Scientist: The target is the IMS import disulfide relay-system CHCH-CHCH-like Cx9C domain-containing protein from Chlorellaceae.

Target sequence: MWPFKGEKPLTEEQQARLRRKCGLMVVTLRNCLAANKTRPGTCNNLDTQVVHCYAEVLDPALAAAHEDCFTKAVNSRRDPPYTACQGQAQAMRSALAKRKLYPFADR

Starting binder: MTEEEKRELRRRVAELLEEAYEIMMETLSNEKALNLAVEAFAYLRKMRDKLDEEITEEEVEKYRERLEQVEEMLERARREIEEEQ

Folding the sequences together gives this model.
């Protein structure tokens, strides 16, 4: 256990799961941000999907809430569905930020 | 639903996952194309996971309909990339 100033560090198992499950999307997001430094917002949907991927491991209830909303938005054939579910996405971001895992650009 | 029909659907989902990923990697600066590909990719991963479980024929039929929508999303993403070039 390695707590810094009351933070909850990731376990070795959690880190391995995140690399295996989400690593490809994290690399893609990093590349997207590098390619779009002058156009904030281009990578927002990808950011949300990486946030969701982390939440599936670290806060499954919040991940499930977002997934349910996202699936309904896609099924409704609305364009674009990535503007939906902002409340659920913000909840996941806040949970990751409390763990010092979000925003991803500083990692 | 027959084992053959489920296997074919799984194969089609896997093919589309590869296509969605390729589009994501090719179009990092085209927001519209990237958003379409990312959304398709996320939904296809969900379909793949569900198809590896025991599911009803009703659920499989629903996924066939959704697969057509996902194919349209990827076609739109490709058109956005071509129009940019």
């Amino acid at each position: 256990m390695w707590p810094f100033k009351g933070e909850k560090p990731l376990t070795e198992e959690q880190q391995a799961r995140l690399r295996r499950k989400c690593g490809l999307m994290v690399v893609t997001l990093r590349n997207c941000l590098a390619a779009n430094k002058t156009r904030p917002g281009t990578c927002n949907n990808l950011d949300t999907q990486v946030v969701h991927c982390y939440a599936e491991v670290l806060d499954p209830a919040l991940a499930a809430a977002h997934e349910d909303c996202f699936t309904k938005a896609v099924n409704s054939r609305r364009d674009p569905p990535y503007t939906a579910c902002q409340g659920q996405a913000q909840a996941m971001r806040s949970a990751l930020a409390k763990r010092k895992l979000y925003p991803f650009a500083d990692r | 639903m027959t084992e053959e029909e489920k296997r074919e659907l799984r194969r089609r989902v896997a093919e589309l996952l590869e296509e969605a990923y390729e589009i994501m990697m090719e179009t990092l600066s085209n927001e519209k194309a990237l958003n379409l590909a990312v959304e398709a990719f996320a939904y296809l991963r969900k379909m793949r996971d569900k198809l590896d479980e025991e599911i009803t024929e009703e659920e499989v039929e629903k996924y066939r309909e959704r697969l057509e929508q996902v194919e349209e999303m990827l076609e739109r993403a490709r058109r956005e990339i071509e129009e940019e070039q």

Colleague: All structures and binding outcomes here are computed predictions, not measurements.

Scientist: Compare the variant carrying E31->K and E39->K with the starting binder: which is predicted to bind more tightly?

Colleague: The starting binder, so it stays. On its second helix, E31 rests against target T42, while E39 lies against target F70, P81 and Y82 and hydrogen-bonds to N45 and the Y82 backbone. With both charges reversed, the binder cannot be placed reliably, and neither substitution can be blamed alone.

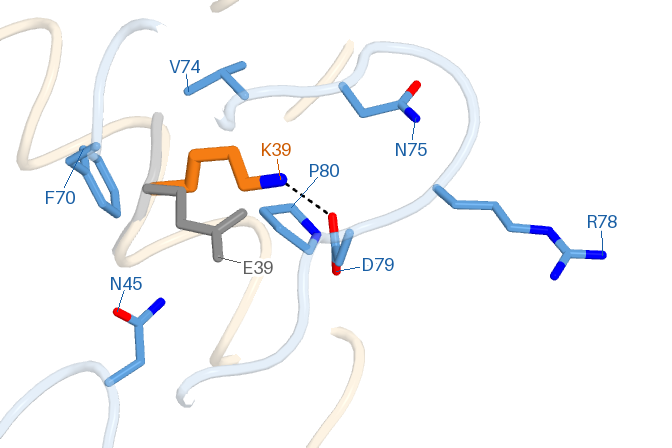
E39->K near target N45, F70 and P80, with the old side chain gray, the new one orange and target residues blue. Each close-up shows one of several predicted models, with close polar atoms joined by dashes; some don't hold up in repeat predictions, and the text doesn't count them.

Scientist: Do L28->F, E31->D, N35->Y and K46->E damage the interface?

Colleague: Yes, predicted binding suffers badly. Originally, the binder's loop residue L28 meets target N31 and C32, E31 meets target T42, N35 meets target Y82, and K46 forms a salt bridge with target E67. Glutamate at 46 might repel E67, but the variant's placement is too uncertain to tell.

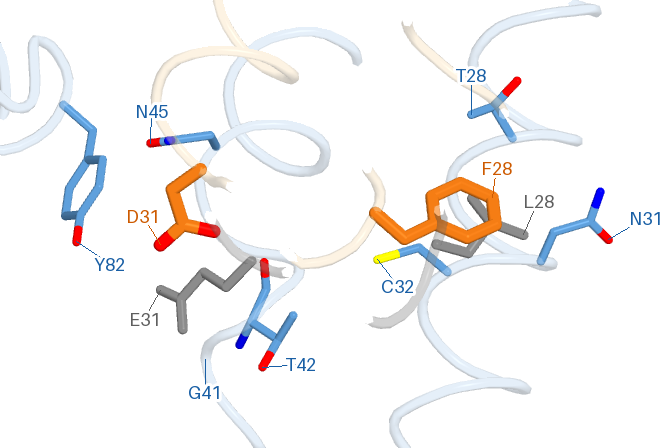
L28->F and E31->D with target N31, C32 and T42.

Scientist: Does binding survive M25->G, S29->G, L34->W and R45->K intact?

Colleague: No, it is predicted to weaken greatly. Binder M25 and L34 only graze the target beforehand, the S29 backbone hydrogen-bonds to target R39, and R45 sits near the similarly charged target K21. Glycines may loosen the first helix and loop, and tryptophan may be too bulky, but no dependable arrangement emerges to check this.

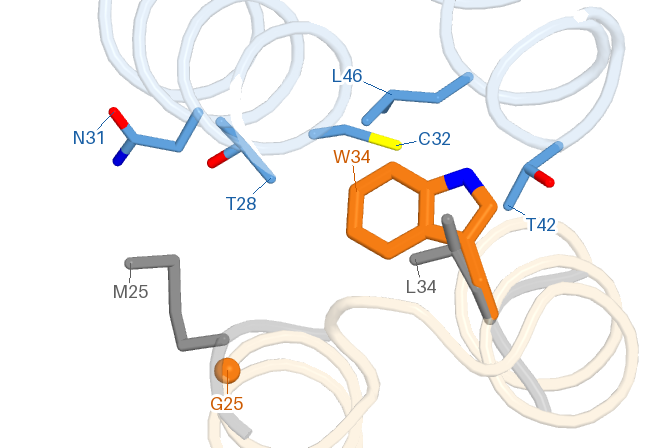
L34->W and M25->G laid onto the earlier design's pose, with target T28, N31, C32 and T42.

Scientist: Do N35->K, A42->V, Y43->L and Q69->Y make the binder stick better?

Colleague: No, they make predicted binding worse. Binder N35 and Y43 originally lean on target Y82 and T71 respectively, while A42 and third-helix Q69 make only glancing contact. Enlarging those last two could crowd the interface, though the new contacts are too uncertain to identify a cause.

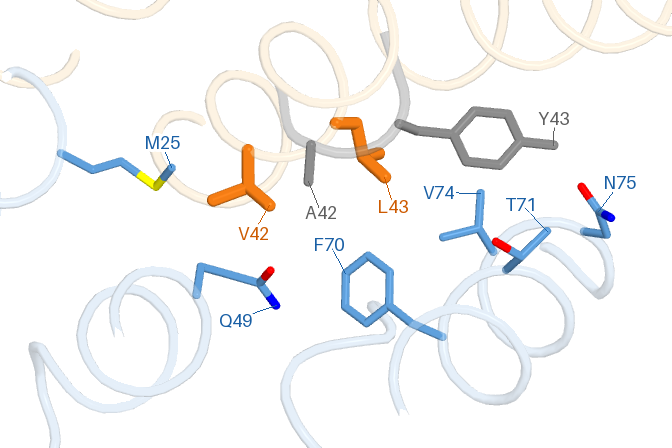
Y43->L and A42->V with target Q49, F70 and T71.

Scientist: With Y21->L, does the binder become less sticky?

Colleague: No, it is predicted to be about equally sticky, and the starting design stays. Leucine on the first helix touches target L24 as tyrosine does, suggesting that this contact needs a hydrophobic surface but no ring.

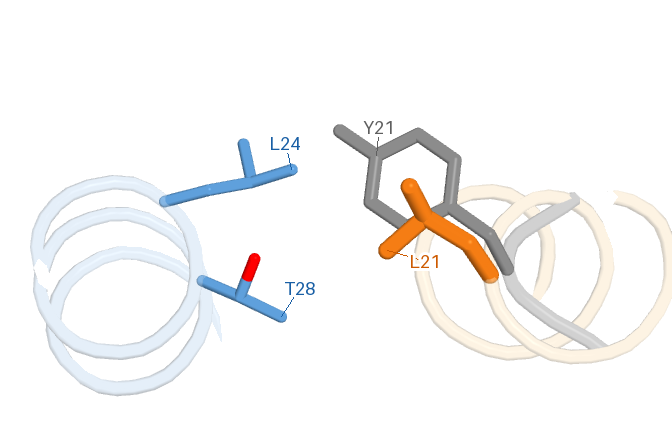
Y21->L with target L24 and T28.

Scientist: Compare L34->F plus E39->F with the best design so far: which is expected to bind more tightly?

Colleague: The variant, so both substitutions carry forward. Where L34 only brushes target C32 and T42, F34 settles against C32 and L46. F39 gives up glutamate's hydrogen bonds but covers target F70, V74, P80, P81 and Y82. Both rings plausibly suit these largely nonpolar patches, although this trial cannot divide the credit. Binder E31 also gains a salt bridge to target R39.

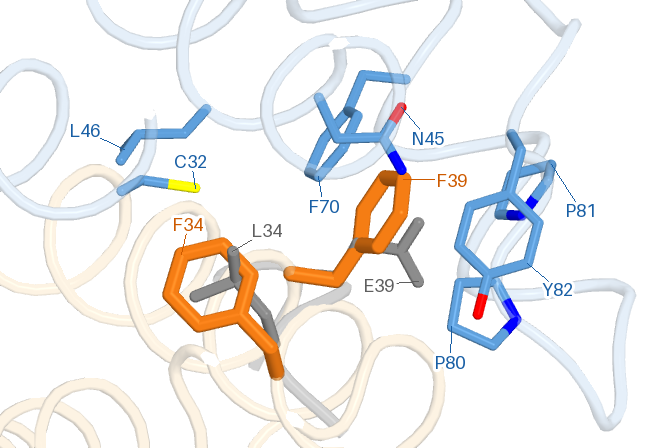
E39->F and L34->F with target C32, L46, F70, P81 and Y82.

Scientist: Can you tell me whether K32->Y and R66->H damage the interface?

Colleague: Yes, predicted binding suffers, so neither is kept. Y32 reaches target D79, where lysine has no steady partner, and third-helix H66 skims target T71 and N75 just as arginine does. Binder E31 loses its salt bridge to target R39, which may outweigh the added contact.

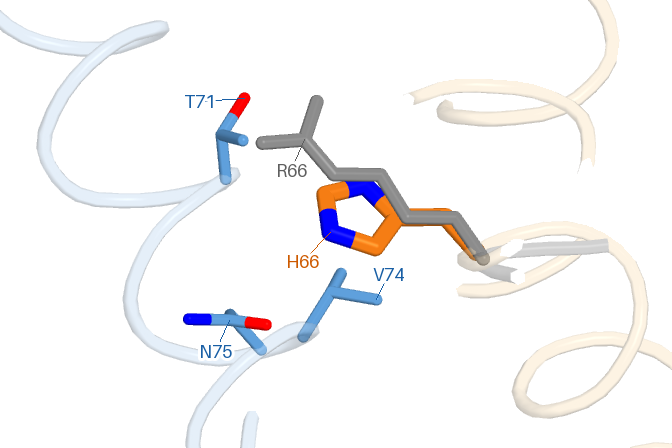
R66->H with target T71, V74 and N75.

Scientist: Does binding survive K46->Q intact?

Colleague: Yes, essentially intact in the prediction, though K46 stays. Glutamine loses lysine's hydrogen bond to target Q49 but still lies against target E67, so a positive charge here seems dispensable.

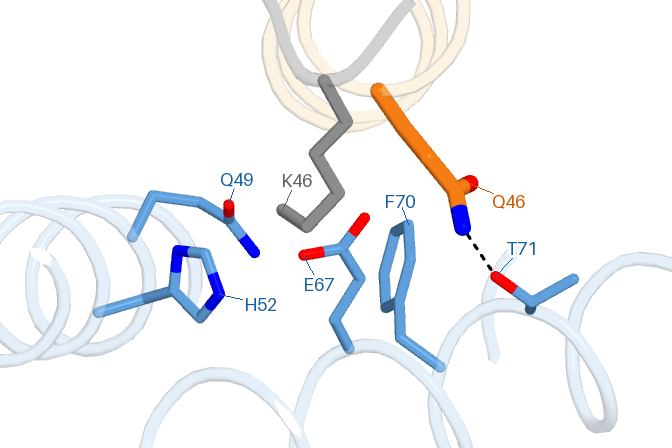
K46->Q with target Q49 and E67.

Scientist: Does L28->S make the binder stick better?

Colleague: No, modelled binding gets worse. L28 nestles against target C32 and A35, with a backbone hydrogen bond to N36. Small, polar serine loses these and only grazes target N36 and T42, suggesting that leucine anchors the loop.

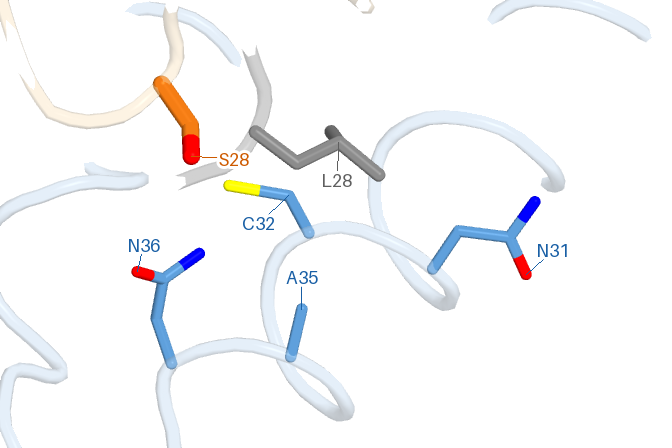
L28->S with target C32, A35 and N36.

Scientist: With L28->R, does the binder become less sticky?

Colleague: Yes, far less in the prediction, so leucine stays. The variant has no reliable placement. A long, charged side chain probably fits poorly where leucine meets target C32 and A35.

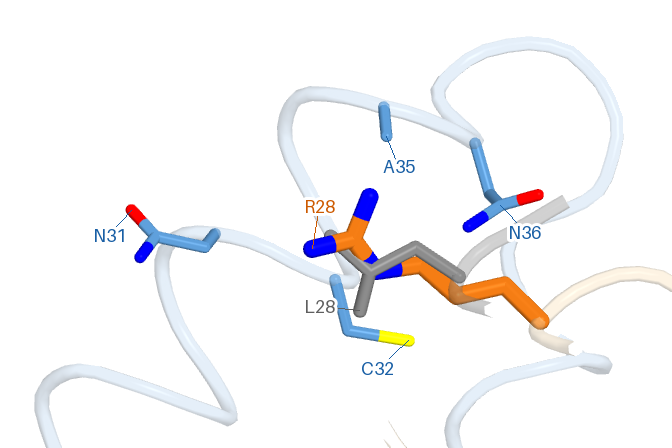
L28->R with target N31, C32, A35 and N36.

Scientist: Which is predicted to bind more tightly, F39->L with K46->R or the best design so far?

Colleague: Neither; they look equivalent, so nothing changes. L39 keeps target F70 and P81 but loses V74, P80 and Y82. R46 keeps the hydrogen bond to target Q49, adds one to H52 and forms a salt bridge with E67. Either leucine suffices, or arginine's gains offset its losses.

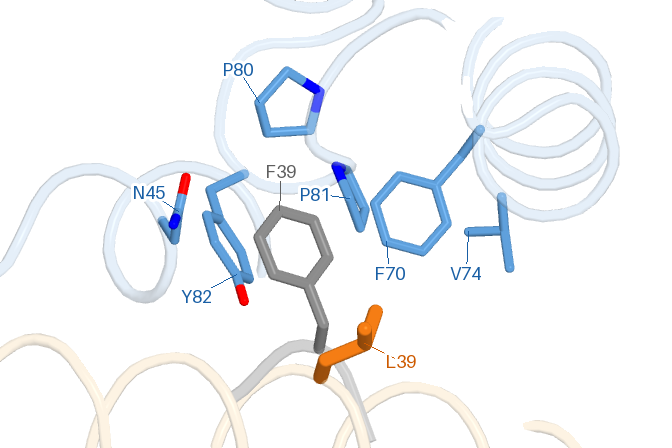
F39->L with target F70, V74, P80, P81 and Y82.

Scientist: Do F39->Y and L74->F damage the interface?

Colleague: No, predicted binding benefits greatly, and both carry forward. Y39 covers the same target residues as phenylalanine, while binder position 74, on the third helix, has no lasting target contact before or after. Elsewhere, binder Y21 gains target M25, and N35 hydrogen-bonds to the target's T42 backbone. The substituted residues' own contacts do not explain so large a gain.

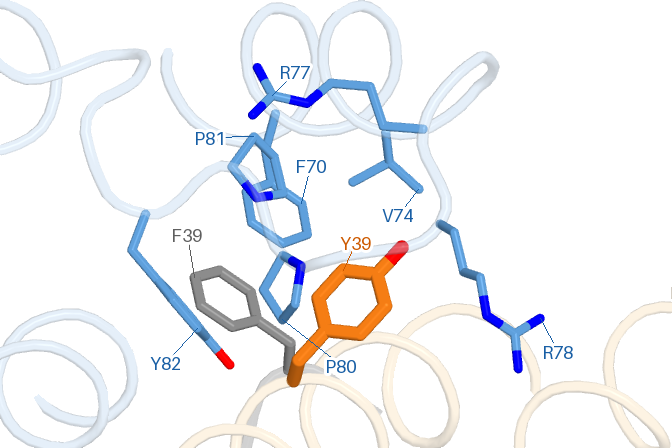
F39->Y with target F70, V74, P80, P81 and Y82.

Scientist: Does binding survive L28->A intact?

Colleague: No, it is predicted to weaken sharply. Alanine loses leucine's hold on target N31, C32 and A35 and the backbone hydrogen bond to N36. Binder M24, M25 and N35 lose contacts too. Being nonpolar is apparently not enough: leucine's bulk seems to seat this whole region.

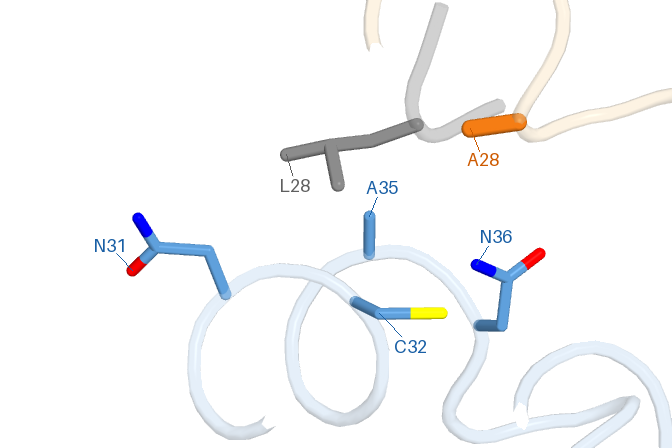
L28->A with target N31, C32, A35 and N36.

Scientist: In your view, do F34->N and Y43->K make the binder stick better?

Colleague: No, they make predicted binding much worse. N34 abandons target C32 and L46 and merely brushes N45, while K43 trades contact with target V74 for a salt bridge to E67. The binder shifts, and its Y21 leaves target L24 and M25. New charge pairs apparently cannot replace the lost hydrophobic contacts.

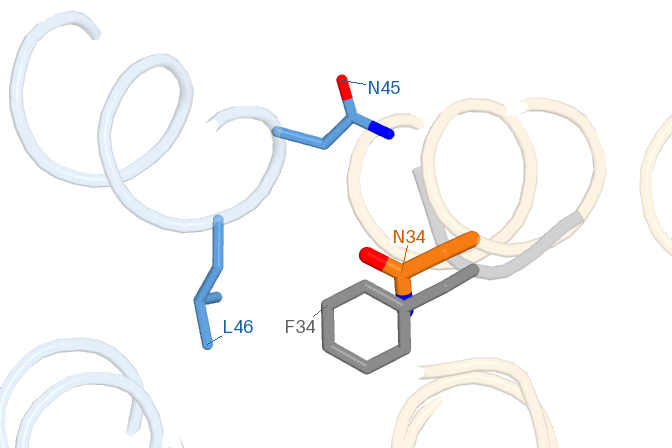
F34->N with target N45 and L46, the old binder laid onto the new pose.

Scientist: With Y21->F and Y39->E, does the binder become less sticky?

Colleague: Yes, it is expected to be much less sticky. F21 keeps target L24 but loses M25, and E39 retains only target P81 from tyrosine's broad patch. Since position 21 tolerates leucine in an earlier trial, putting a charge on that nonpolar patch is the likelier cause, though it is not isolated here.

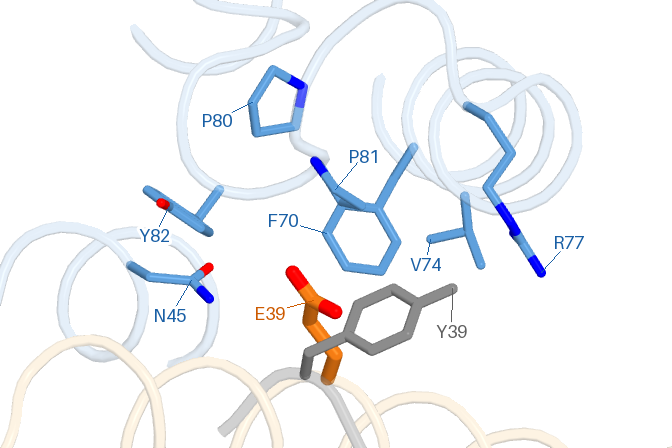
Y39->E with target F70, V74, P80, P81 and Y82.

Scientist: Compare D49->N with the best design so far: which binds more tightly in the prediction?

Colleague: The D49->N variant, which carries forward. Aspartate on the second helix sits near the likewise negative target E56. Neutral asparagine hydrogen-bonds to target E56 and E67, probably turning repulsion into attraction. Binder R45 also gains hydrogen bonds to target Q49 and H52.

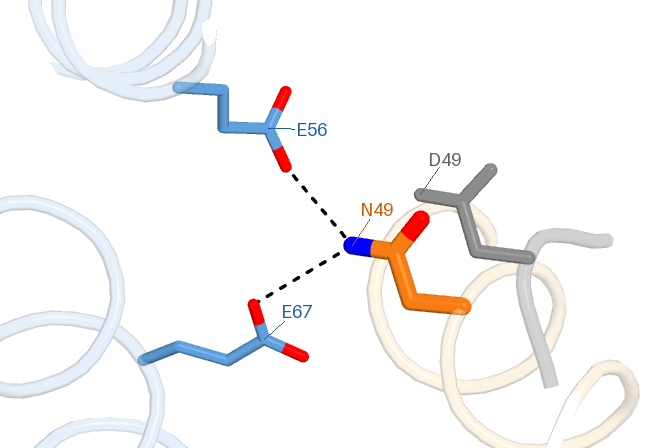
D49->N with target E56 and E67.

Scientist: Do Y43->I, N49->K, R66->Y and M73->L damage the interface?

Colleague: No, predicted binding benefits, and all are kept. I43 retains target V74 and adds F70. K49 replaces hydrogen bonds with salt bridges to target E56 and E67. Y66 rests on target V74 and hydrogen-bonds to N75, both of which arginine only skims. L73, like methionine, hardly reaches target P80. Charge matching and a closer nonpolar fit may both help, but their shares are unknown.

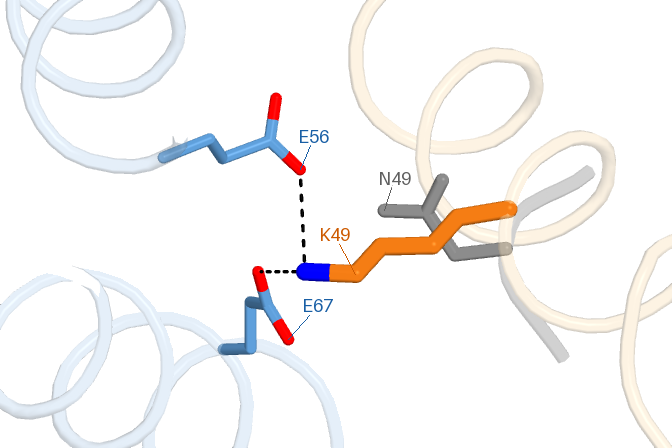
N49->K with target E56 and E67.

Scientist: Which design is best overall?

Colleague: That last one. Its interface is confidently modelled, and it is predicted to bind far better than the start. It carries L34->F, E39->Y, Y43->I, D49->K, R66->Y, M73->L and L74->F.

Final sequence: MTEEEKRELRRRVAELLEEAYEIMMETLSNEKAFNLAVYAFAILRKMRKKLDEEITEEEVEKYREYLEQVEELFERARREIEEEQ

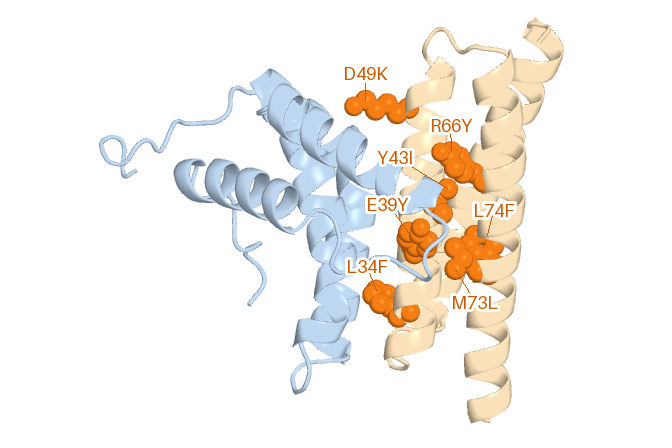
The whole final complex, with the target pale blue, the binder pale orange and side chains that differ from the start as orange spheres.

Scientist: So what does this target want from a binder?

Colleague: The predictions favor hydrophobic anchors with matched charges beside them. The clearest case is leucine at binder position 28, against target N31 and C32. Combined substitutions point to phenylalanine at 34, against target C32 and L46, and a large, uncharged side chain at 39 over target F70, V74, P80, P81 and Y82. Tyrosine fares best there, though it arrives together with binder F74.

Position 49 favors a hydrogen-bond donor or positive charge facing target E56 and E67. Binder I43 and Y66 plausibly add support around target V74, while positions 21 and 46 tolerate some variety. The predictions argue against small or charged residues at 28 and an acid at 49 and, less directly, against a small polar residue at 34 or a charge at 39.